# Mutating a nanobody against Kosakonia HxsD

The target is HxsD, a His-Xaa-Ser system protein from Kosakonia.

Target sequence: MNYINRISSNPWDYTLYQIIDGGFVLKVIFSEGVYKVDIERYFLFAADEIIKPLDAEYMKVLLESIRCDYARFQSQEITKESVSDWLCYCG

Starting nanobody, numbered sequentially rather than by an antibody scheme: QVQLQESGGGLVQAGGSLRLSCVASGRTSGLYSTVWFRQAPGKERKFVAAIIDGRIFYAESVKGRFTISRDNAKNTVHLQMNSLKPEDTAVYYCHSNDRELRRAYWGKGTQVTVSS

This is the structural model for those sequences.
Amino acid sequence: MNYINRISSNPWDYTLYQIIDGGFVLKVIFSEGVYKVDIERYFLFAADEIIKPLDAEYMKVLLESIRCDYARFQSQEITKESVSDWLCYCG
Amino acid sequence: QVQLQESGGGLVQAGGSLRLSCVASGRTSGLYSTVWFRQAPGKERKFVAAIIDGRIFYAESVKGRFTISRDNAKNTVHLQMNSLKPEDTAVYYCHSNDRELRRAYWGKGTQVTVSS
């Protein structure tokens, strides 16, 4: 039984997980610096903060907002370790 | 370097209230989040509520009945649980993330039992 389920993704871009009986965790890939190093960042969202989780255009706009204005979303960022713990419980 | 301890669990009749506490001790300056999970007998742990840099999140099953809050002076996060139902029976765990060390910590859990 999964505690957190993958429900949409775009390779090299993002992965959206739905928390059973809860909100979402959104993994976003950032490319930073001259060396184009990919960085994975994870964000917690309330259930009502992602209205169209299966709509590609909706997700594209959300991802642009996160990448362009990271500071606004930093308060809801969670560690990769926390997500790994949650994935371990869900299998 | 961080220890989390839950308290406030117990036996309560349906419709009653309990207030859980998660007290953090040790090197707490890097902690920025506290998340409550619960685990019913024979089930997986489920998200209940979170407070992350002041933003608050609830599972739909507890929204309107549970309230999470933080007392920074005491390094304590509370979960006020009202209108309790037998379905709320579980071990409740708190979980915190450290931004600086990039580590997560779990408490040992506190039992909540809601009788009909």
């Amino acid at each position: 039984m999964n505690y957190i389920n993958r429900i949409s993704s775009n390779p090299w871009d993002y992965t959206l997980y739905q928390i059973i009986d809860g909100g979402f965790v959104l993994k976003v890939i950032f490319s930073e610096g001259v060396y184009k190093v990919d960085i994975e960042r994870y964000f917690l969202f309330a259930a009502d903060e992602i209205i169209k989780p299966l709509d590609a255009e909706y997700m594209k706009v959300l991802l642009e907002s996160i990448r362009c204005d990271y500071a606004r979303f930093q308060s809801q960022e969670i560690t990769k370790e926390s997500v790994s713990d949650w994935l371990c419980y869900c299998g | 370097q961080v220890q989390l301890q839950e308290s406030g669990g117990g036996l309560v009749q349906a419709g009653g209230s309990l207030r859980l506490s998660c007290v953090a001790s040790g090197r707490t300056s890097g902690l920025y989040s506290t998340v409550w999970f619960r685990q019913a007998p024979g089930k997986e742990r489920k998200f209940v509520a979170a407070i992350i840099d002041g933003r608050i999140f609830y599972a739909e099953s507890v929204k309107g009945r549970f309230t999470i809050s933080r007392d920074n002076a005491k390094n304590t996060v509370h979960l006020q649980m009202n209108s309790l139902k037998p379905e709320d029976t579980a071990v409740y765990y708190c979980h915190s993330n450290d931004r600086e060390l990039r580590r997560a910590y779990w408490g040992k859990g506190t039992q909540v039992t809601v009788s009909s």

All structures and effects described here come from computational prediction, not from measurement.

## 1. R55M

Arg55, in the binder's CDR2, forms a salt bridge with target Glu49, hydrogen-bonds to Gln76 and lies against Ser75. Bearing the R55M substitution, the binder is predicted to bind less strongly, so the starting design remains the incumbent, or best so far. The mutant cannot be placed reliably on the target. Methionine is long and flexible but uncharged, which suggests that the polar tip of arginine matters here.

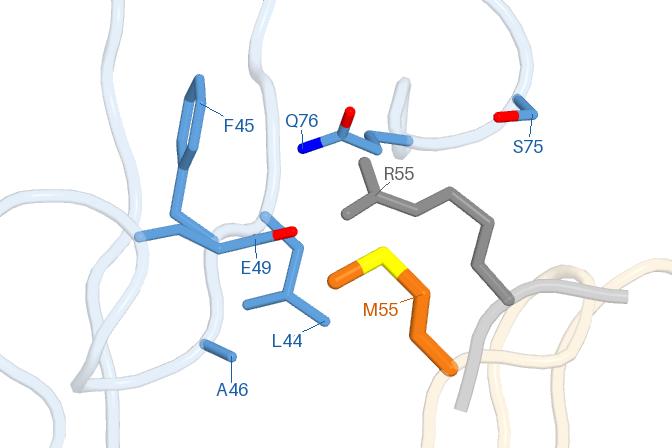
R55M near target Glu49, Ser75 and Gln76, with the old side chain gray, the new one orange and target residues blue. In every panel, a dashed line is a polar contact in that particular model; the text counts only contacts that most of the models share.

## 2. A104N

Ala104, in CDR3, only grazes target Glu81, Ser82 and Asp85. For binding, A104N is predicted to be beneficial, and this mutant becomes the incumbent. Asn104 hydrogen-bonds to Asp85 and the Glu81 backbone, so the amide plausibly suits this polar face of a target helix. Binder His95 also gains a hydrogen bond to Asp85, and binder Arg102 settles against Glu81, so part of the benefit may be indirect.

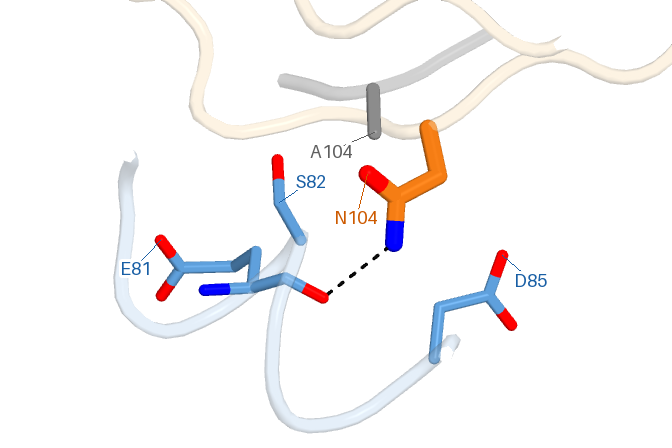
A104N beside target Glu81, Ser82 and Asp85.

## 3. F57W

Phe57, in CDR2, rests on target Leu44, Phe45 and Ala46. The binder bearing F57W is expected to stick about as well as the incumbent, and the mutation is not kept. Trp57 covers the same patch, reaches Gln76 and hydrogen-bonds to the Leu44 backbone. Binder Ile52 loses touch with Leu44, however, which may offset those gains.

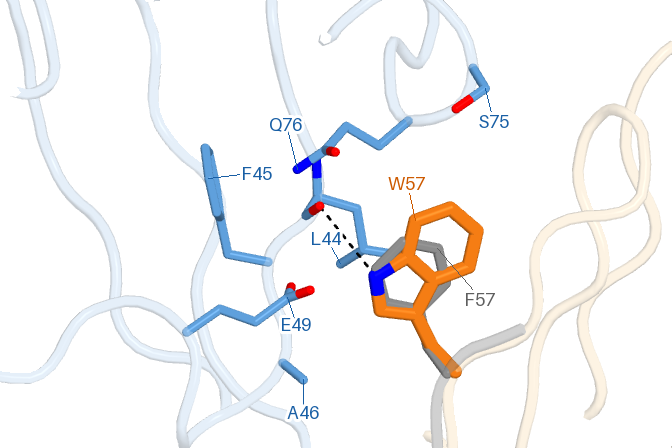
F57W with target Leu44, Phe45, Ala46 and Gln76.

## 4. F57W and R99L

This mutant changes both Phe57, on the target's Leu44 to Ala46 patch, and CDR3 Arg99, which brushes target Glu77 and Thr79. Following the two mutations, the modelled complex is less stable, and the incumbent stays. Trp57 contacts Leu44, Ala46 and Gln76, while Leu99 hardly reaches Thr79. Binder Tyr32 lets go of target Ile78 and Thr79. Because F57W alone is neutral, suspicion falls on R99L.

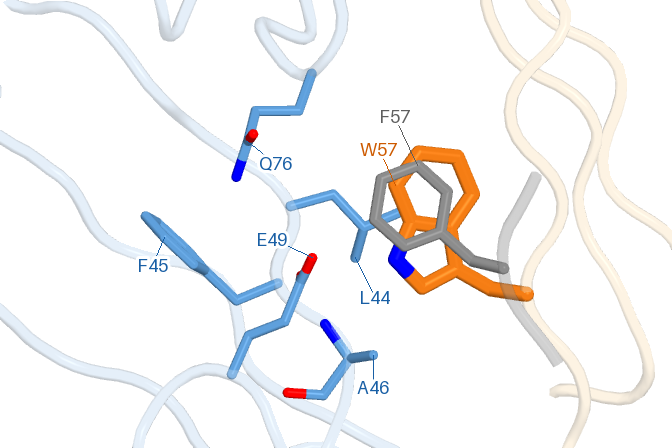
F57W, one of the two mutations, with target Leu44, Ala46 and Gln76.

## 5. N97D

Asn97, in CDR3, hydrogen-bonds to target Thr79 and Ser82, where a loop runs into a helix. What N97D does to predicted binding is essentially nothing, and it is set aside. Asp97 keeps both bonds and adds one to the Thr79 backbone, as a carboxylate is well suited to do. Binder Tyr32 meanwhile loses its hold on Ile78 and Thr79, so one interaction may simply replace another.

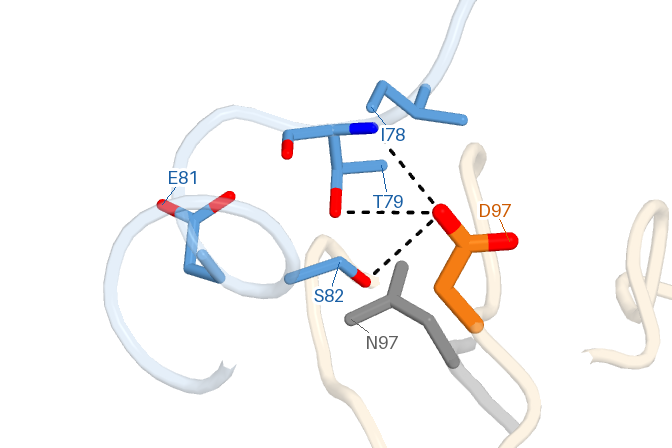
N97D beside target Thr79 and Ser82.

## 6. R99L

Now Arg99, with its glancing contacts to target Glu77 and Thr79, changes alone. Under R99L, the interface is expected to become weaker, so arginine stays. No dependable pose emerges, and such slight contacts do not explain the loss. Arginine may offer longer-range attraction to this acidic surface, or help shape CDR3.

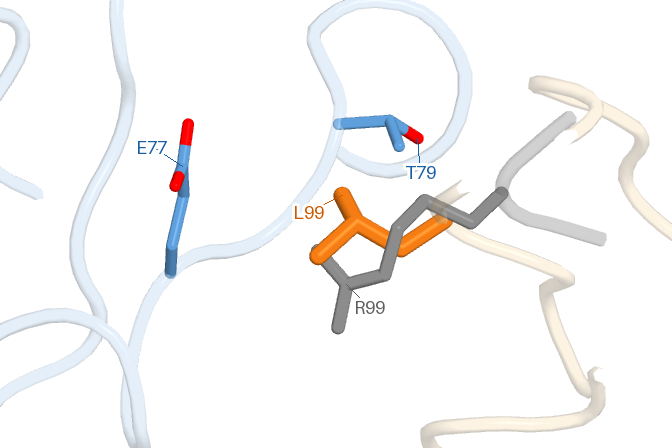
R99L near target Glu77 and Thr79.

## 7. Y32W

Tyr32, in CDR1, leans on target Ile78 and Thr79 and hydrogen-bonds to the Thr79 backbone. With the Y32W substitution, the binder is predicted to bind with about unchanged strength, and the incumbent stands. Trp32 makes only a fleeting contact with Glu77, while binder Arg99 forms a salt bridge to that residue. Either the tyrosine contacts contribute little or the new ion pair compensates.

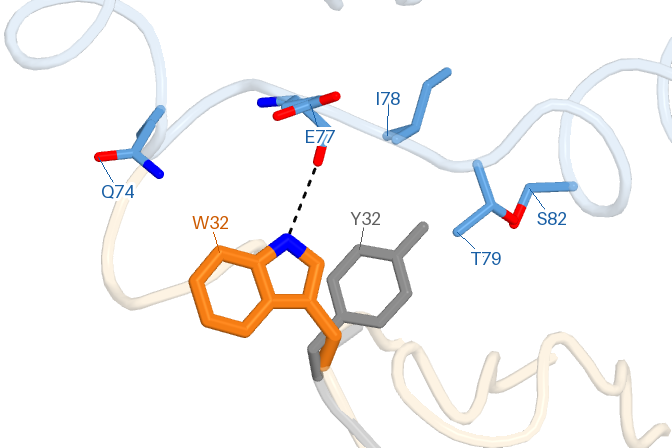
Y32W along target Glu77, Ile78 and Thr79.

## 8. Y32P and H95V

Tyr32, against target Ile78 and Thr79, changes together with CDR3 His95, which touches target Ser82 and Trp86 and hydrogen-bonds to Asp85. For predicted binding, the pair is severely detrimental, and neither mutation is retained. The mutant has no trustworthy placement. Proline could distort CDR1, and valine cannot make histidine's hydrogen bond, but the two effects cannot be separated.

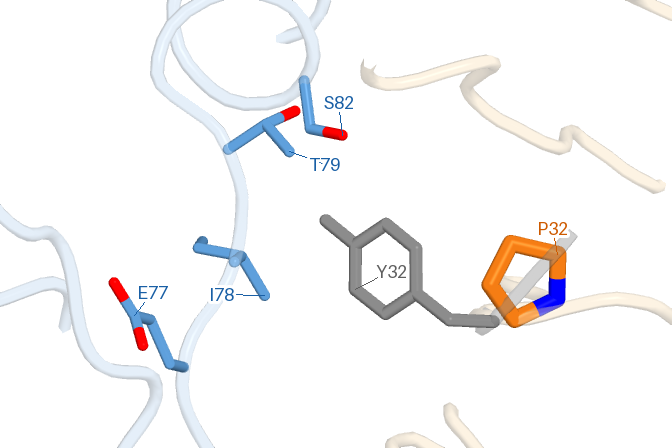
Y32P near target Glu77, Ile78 and Thr79, with the mutant laid onto the earlier design's pose.

## 9. H95F

Here His95 alone changes, at its site against target Ser82, Asp85 and Trp86. The binder bearing H95F is expected to stick less well than the incumbent, which keeps its place. Phe95 still contacts Ser82 and Trp86 but cannot hydrogen-bond to Asp85, and binder Trp106 slips off target Tyr89. A ring alone seems insufficient: the neighboring carboxylate probably needs a donor.

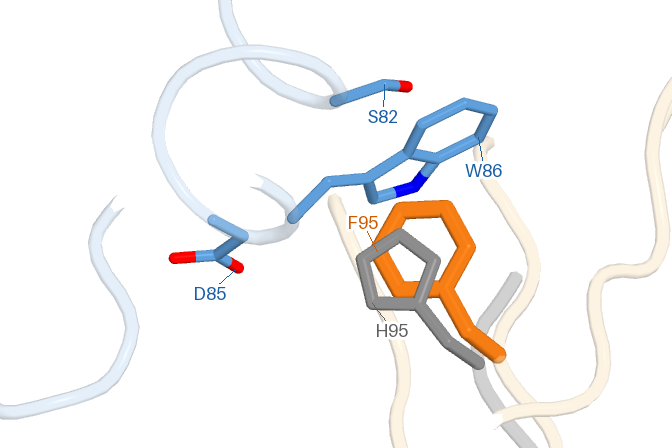
H95F with target Ser82, Asp85 and Trp86.

## 10. R102Y

Arg102, in CDR3, lies against target Thr79 and Glu81 and forms a salt bridge with the latter. Following R102Y, the complex is predicted to be much less stable, so the mutation is dropped. Its binding mode is too uncertain to interpret. Replacing a flexible cation with a bulky neutral ring probably suits this acidic spot poorly.

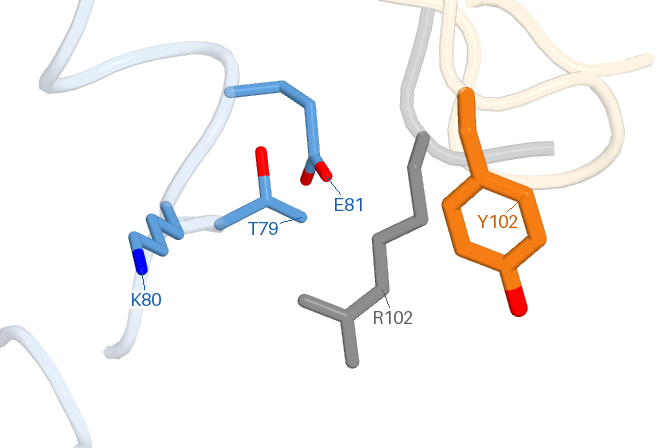
R102Y near target Thr79, Lys80 and Glu81.

## 11. F57W and N97D

This mutant combines changes at Phe57, on target Leu44 to Ala46, and Asn97, bonded to target Thr79 and Ser82. What the pair does to computed binding is improve it, giving a new incumbent that also carries A104N. Trp57 extends its footprint to Gln76. Asp97 adds the Thr79 backbone bond and sits closer against Ser82, although binder Tyr32 again releases Ile78 and Thr79. Each mutation is neutral alone, so the credit belongs to the combination, perhaps through two modest gains adding up.

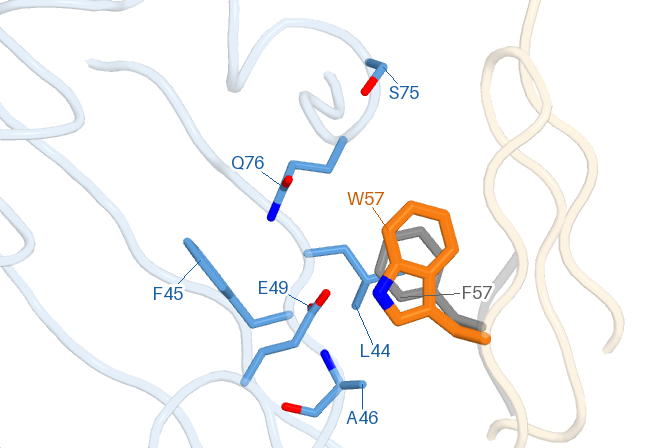
F57W, one of the two mutations, with target Leu44, Phe45, Ala46 and Gln76.

## 12. N104A

In the current incumbent, Asn104 hydrogen-bonds to the backbone of target Glu81 and touches Ser82, but no longer bonds to Asp85. Under N104A, a return to the starting residue, the interface is predicted to become stronger, and the reversion is carried forward. Ala104 rests on Glu81, and binder His95 regains its hydrogen bond to Asp85. That bond appears with both favorable changes at position 104, so the better residue may be whichever lets His95 engage in a given background.

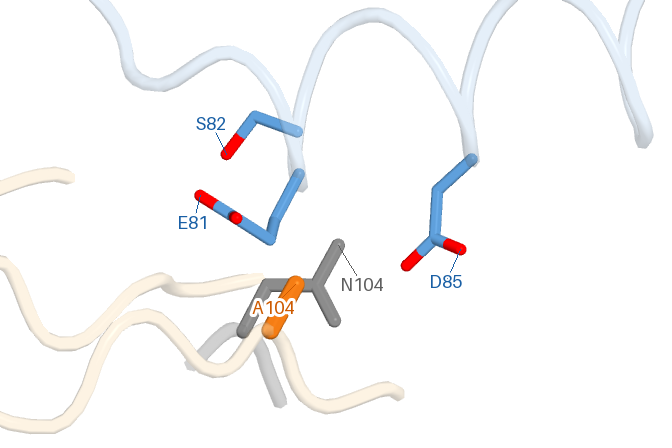
N104A beside target Glu81, Ser82 and Asp85.

## 13. R102K

Arg102 still lies against target Glu81 and pairs with its charge. Bearing R102K, the binder is expected to bind about as strongly as before, and arginine is retained. Lys102 scarcely reaches Glu81, so a close salt bridge seems dispensable. Set against the tyrosine mutant, this suggests that a flexible positive side chain nearby is enough.

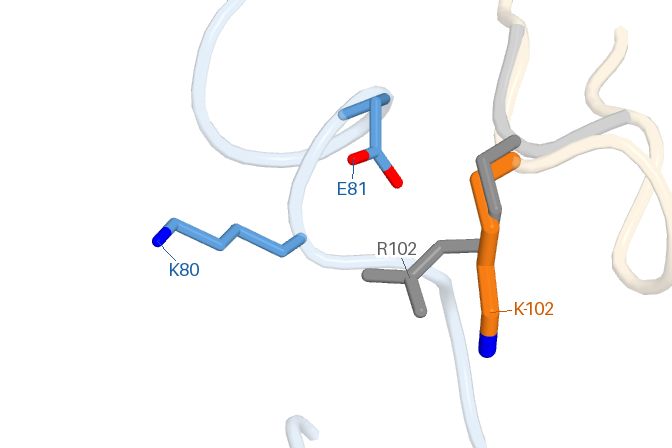
R102K near target Lys80 and Glu81.

## 14. D97T

Asp97 hydrogen-bonds to target Ser82 and to both the side chain and backbone of Thr79. For binding, D97T is predicted to be strongly detrimental, leaving the incumbent in place. No convincing complex results. Threonine is polar, but its short, branched side chain probably cannot span the partners that aspartate and asparagine both reach.

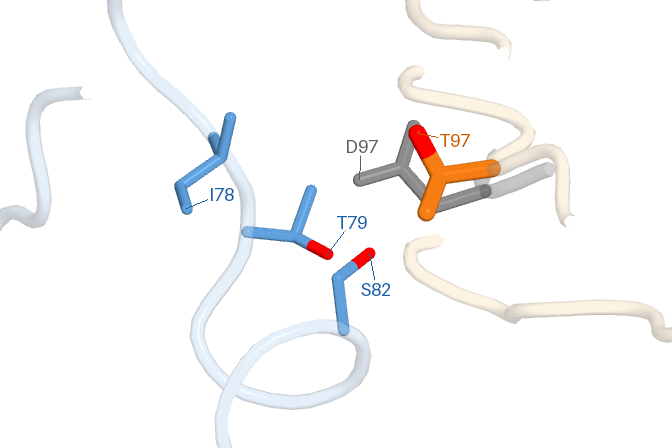
D97T near target Ile78, Thr79 and Ser82.

## 15. I52Y

Ile52, in CDR2, makes a hydrophobic contact with target Leu44. The modelled I52Y binder sticks less well than the incumbent and is not kept. Tyr52 retains Leu44 and reaches Ile78, but the binder's framework loses backbone hydrogen bonds, from Arg45 to target Tyr89 and from Phe47 to target Tyr3. The larger ring may shift the whole nanobody, buying local contact at a cost elsewhere.

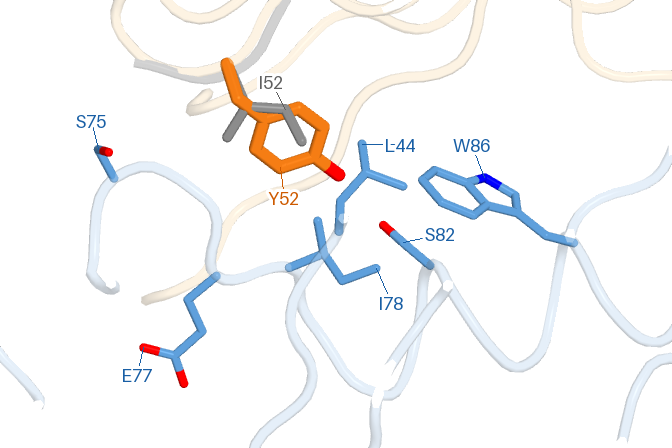
I52Y with target Leu44 and Ile78.

## 16. R55K

Arg55 retains its salt bridge to target Glu49, its hydrogen bond to Gln76 and its contact with Ser75. Following R55K, the predicted complex is about equally stable, so the incumbent is unchanged. Lys55 preserves both polar interactions while giving up the close packing, and binder Trp57 gains a bond to the target Leu44 backbone. Since lysine serves where methionine does not, a charged hydrogen-bond donor appears to be the requirement.

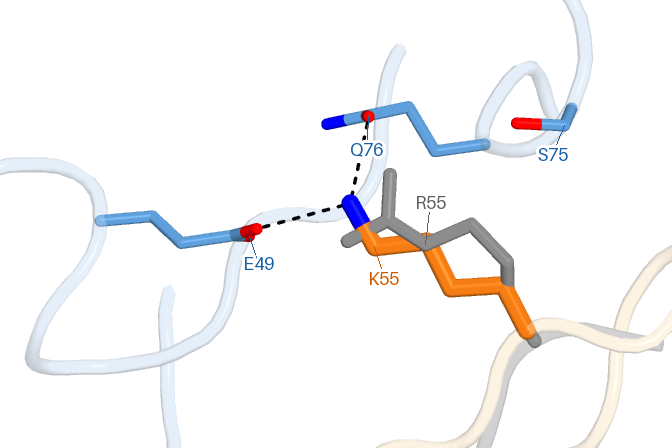
R55K with target Glu49, Ser75 and Gln76.

## 17. Y32N

Tyr32 now makes just a hydrogen bond to the backbone of target Gln74. The expected effect of Y32N is to improve binding, and this mutant takes over as incumbent. Asn32 bonds to the Glu77 backbone instead. Binder Phe47, Ile52 and Asp97 pick up contacts with target Ile19, Gln76 and Ser82 respectively, though a little packing is lost elsewhere. With the ring no longer lying on Ile78 and Thr79, a compact amide may fit this loop better.

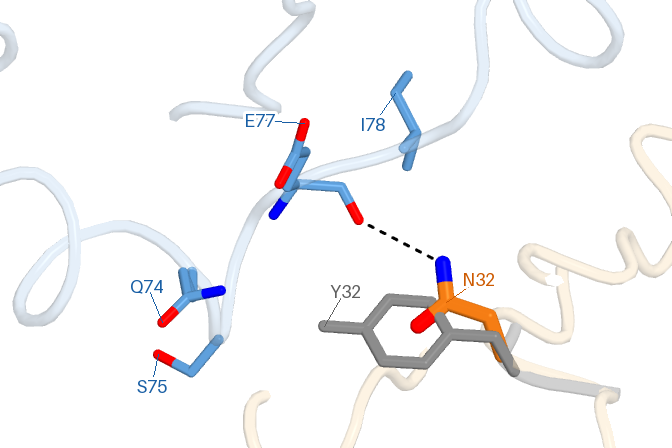
Y32N along target Gln74, Ser75, Glu77 and Ile78.

## 18. D97T

With Asn32 in place, Asp97 both hydrogen-bonds to and nestles against target Thr79 and Ser82. Under D97T, the interface is predicted to become far weaker, and aspartate stays. Once more the mutant cannot be positioned with any certainty. The same result in two backgrounds supports the inference that this site needs a particular hydrogen-bonding geometry.

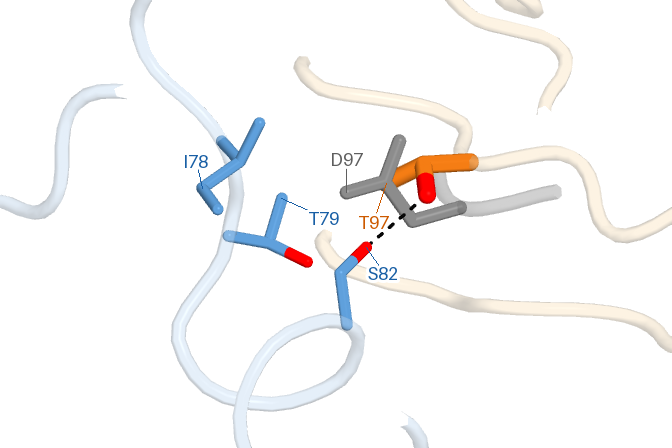
D97T beside target Thr79 and Ser82.

## What the target wants from a binder

The best design overall is mutant 17, carrying Y32N, F57W and N97D, with position 104 back to alanine. It is predicted to bind far better than the start, with a confidently modelled interface.

Final sequence: QVQLQESGGGLVQAGGSLRLSCVASGRTSGLNSTVWFRQAPGKERKFVAAIIDGRIWYAESVKGRFTISRDNAKNTVHLQMNSLKPEDTAVYYCHSDDRELRRAYWGKGTQVTVSS

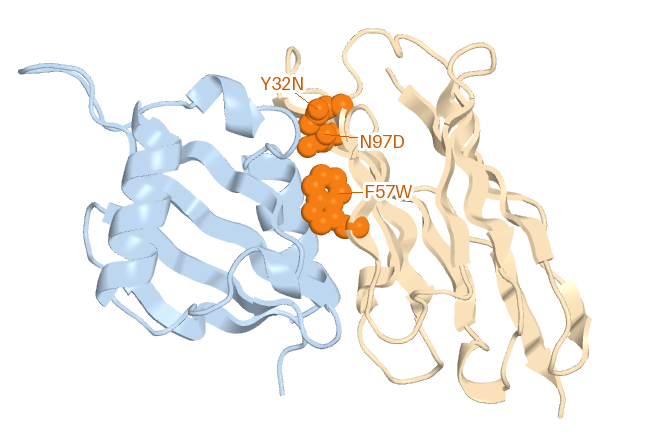
The final complex, with the target pale blue, the binder pale orange and side chains that differ from the start as orange spheres.

The predictions favor a binder that answers the target's acidic side chains: arginine or lysine at binder position 55 for Glu49, either of them at 102 near Glu81, and histidine at 95 for Asp85. Arginine is also preferred to leucine at 99, near target Glu77, for less evident reasons.

Along the target's loop and the start of the following helix, they favor compact hydrogen-bonding groups: binder Asn32 for the Glu77 backbone and Asp97 for Thr79 and Ser82. Asp97 helps in combination with Trp57, whose broad ring covers target Leu44, Ala46 and Gln76. Isoleucine suits position 52, and the choice at 104 depends on its neighbors, with alanine preferred alongside Trp57 and Asp97. The binder's framework, never mutated here, completes the interface, with Phe37, Arg45 and Trp106 against the helix bearing target Trp86 and Tyr89, and Ser61 bonded to target Asp21.

The predictions argue against hydrophobic or aromatic replacements for the basic residues at 55, 99 and 102, phenylalanine at 95, threonine at 97, tyrosine at 52, and Pro32 together with Val95.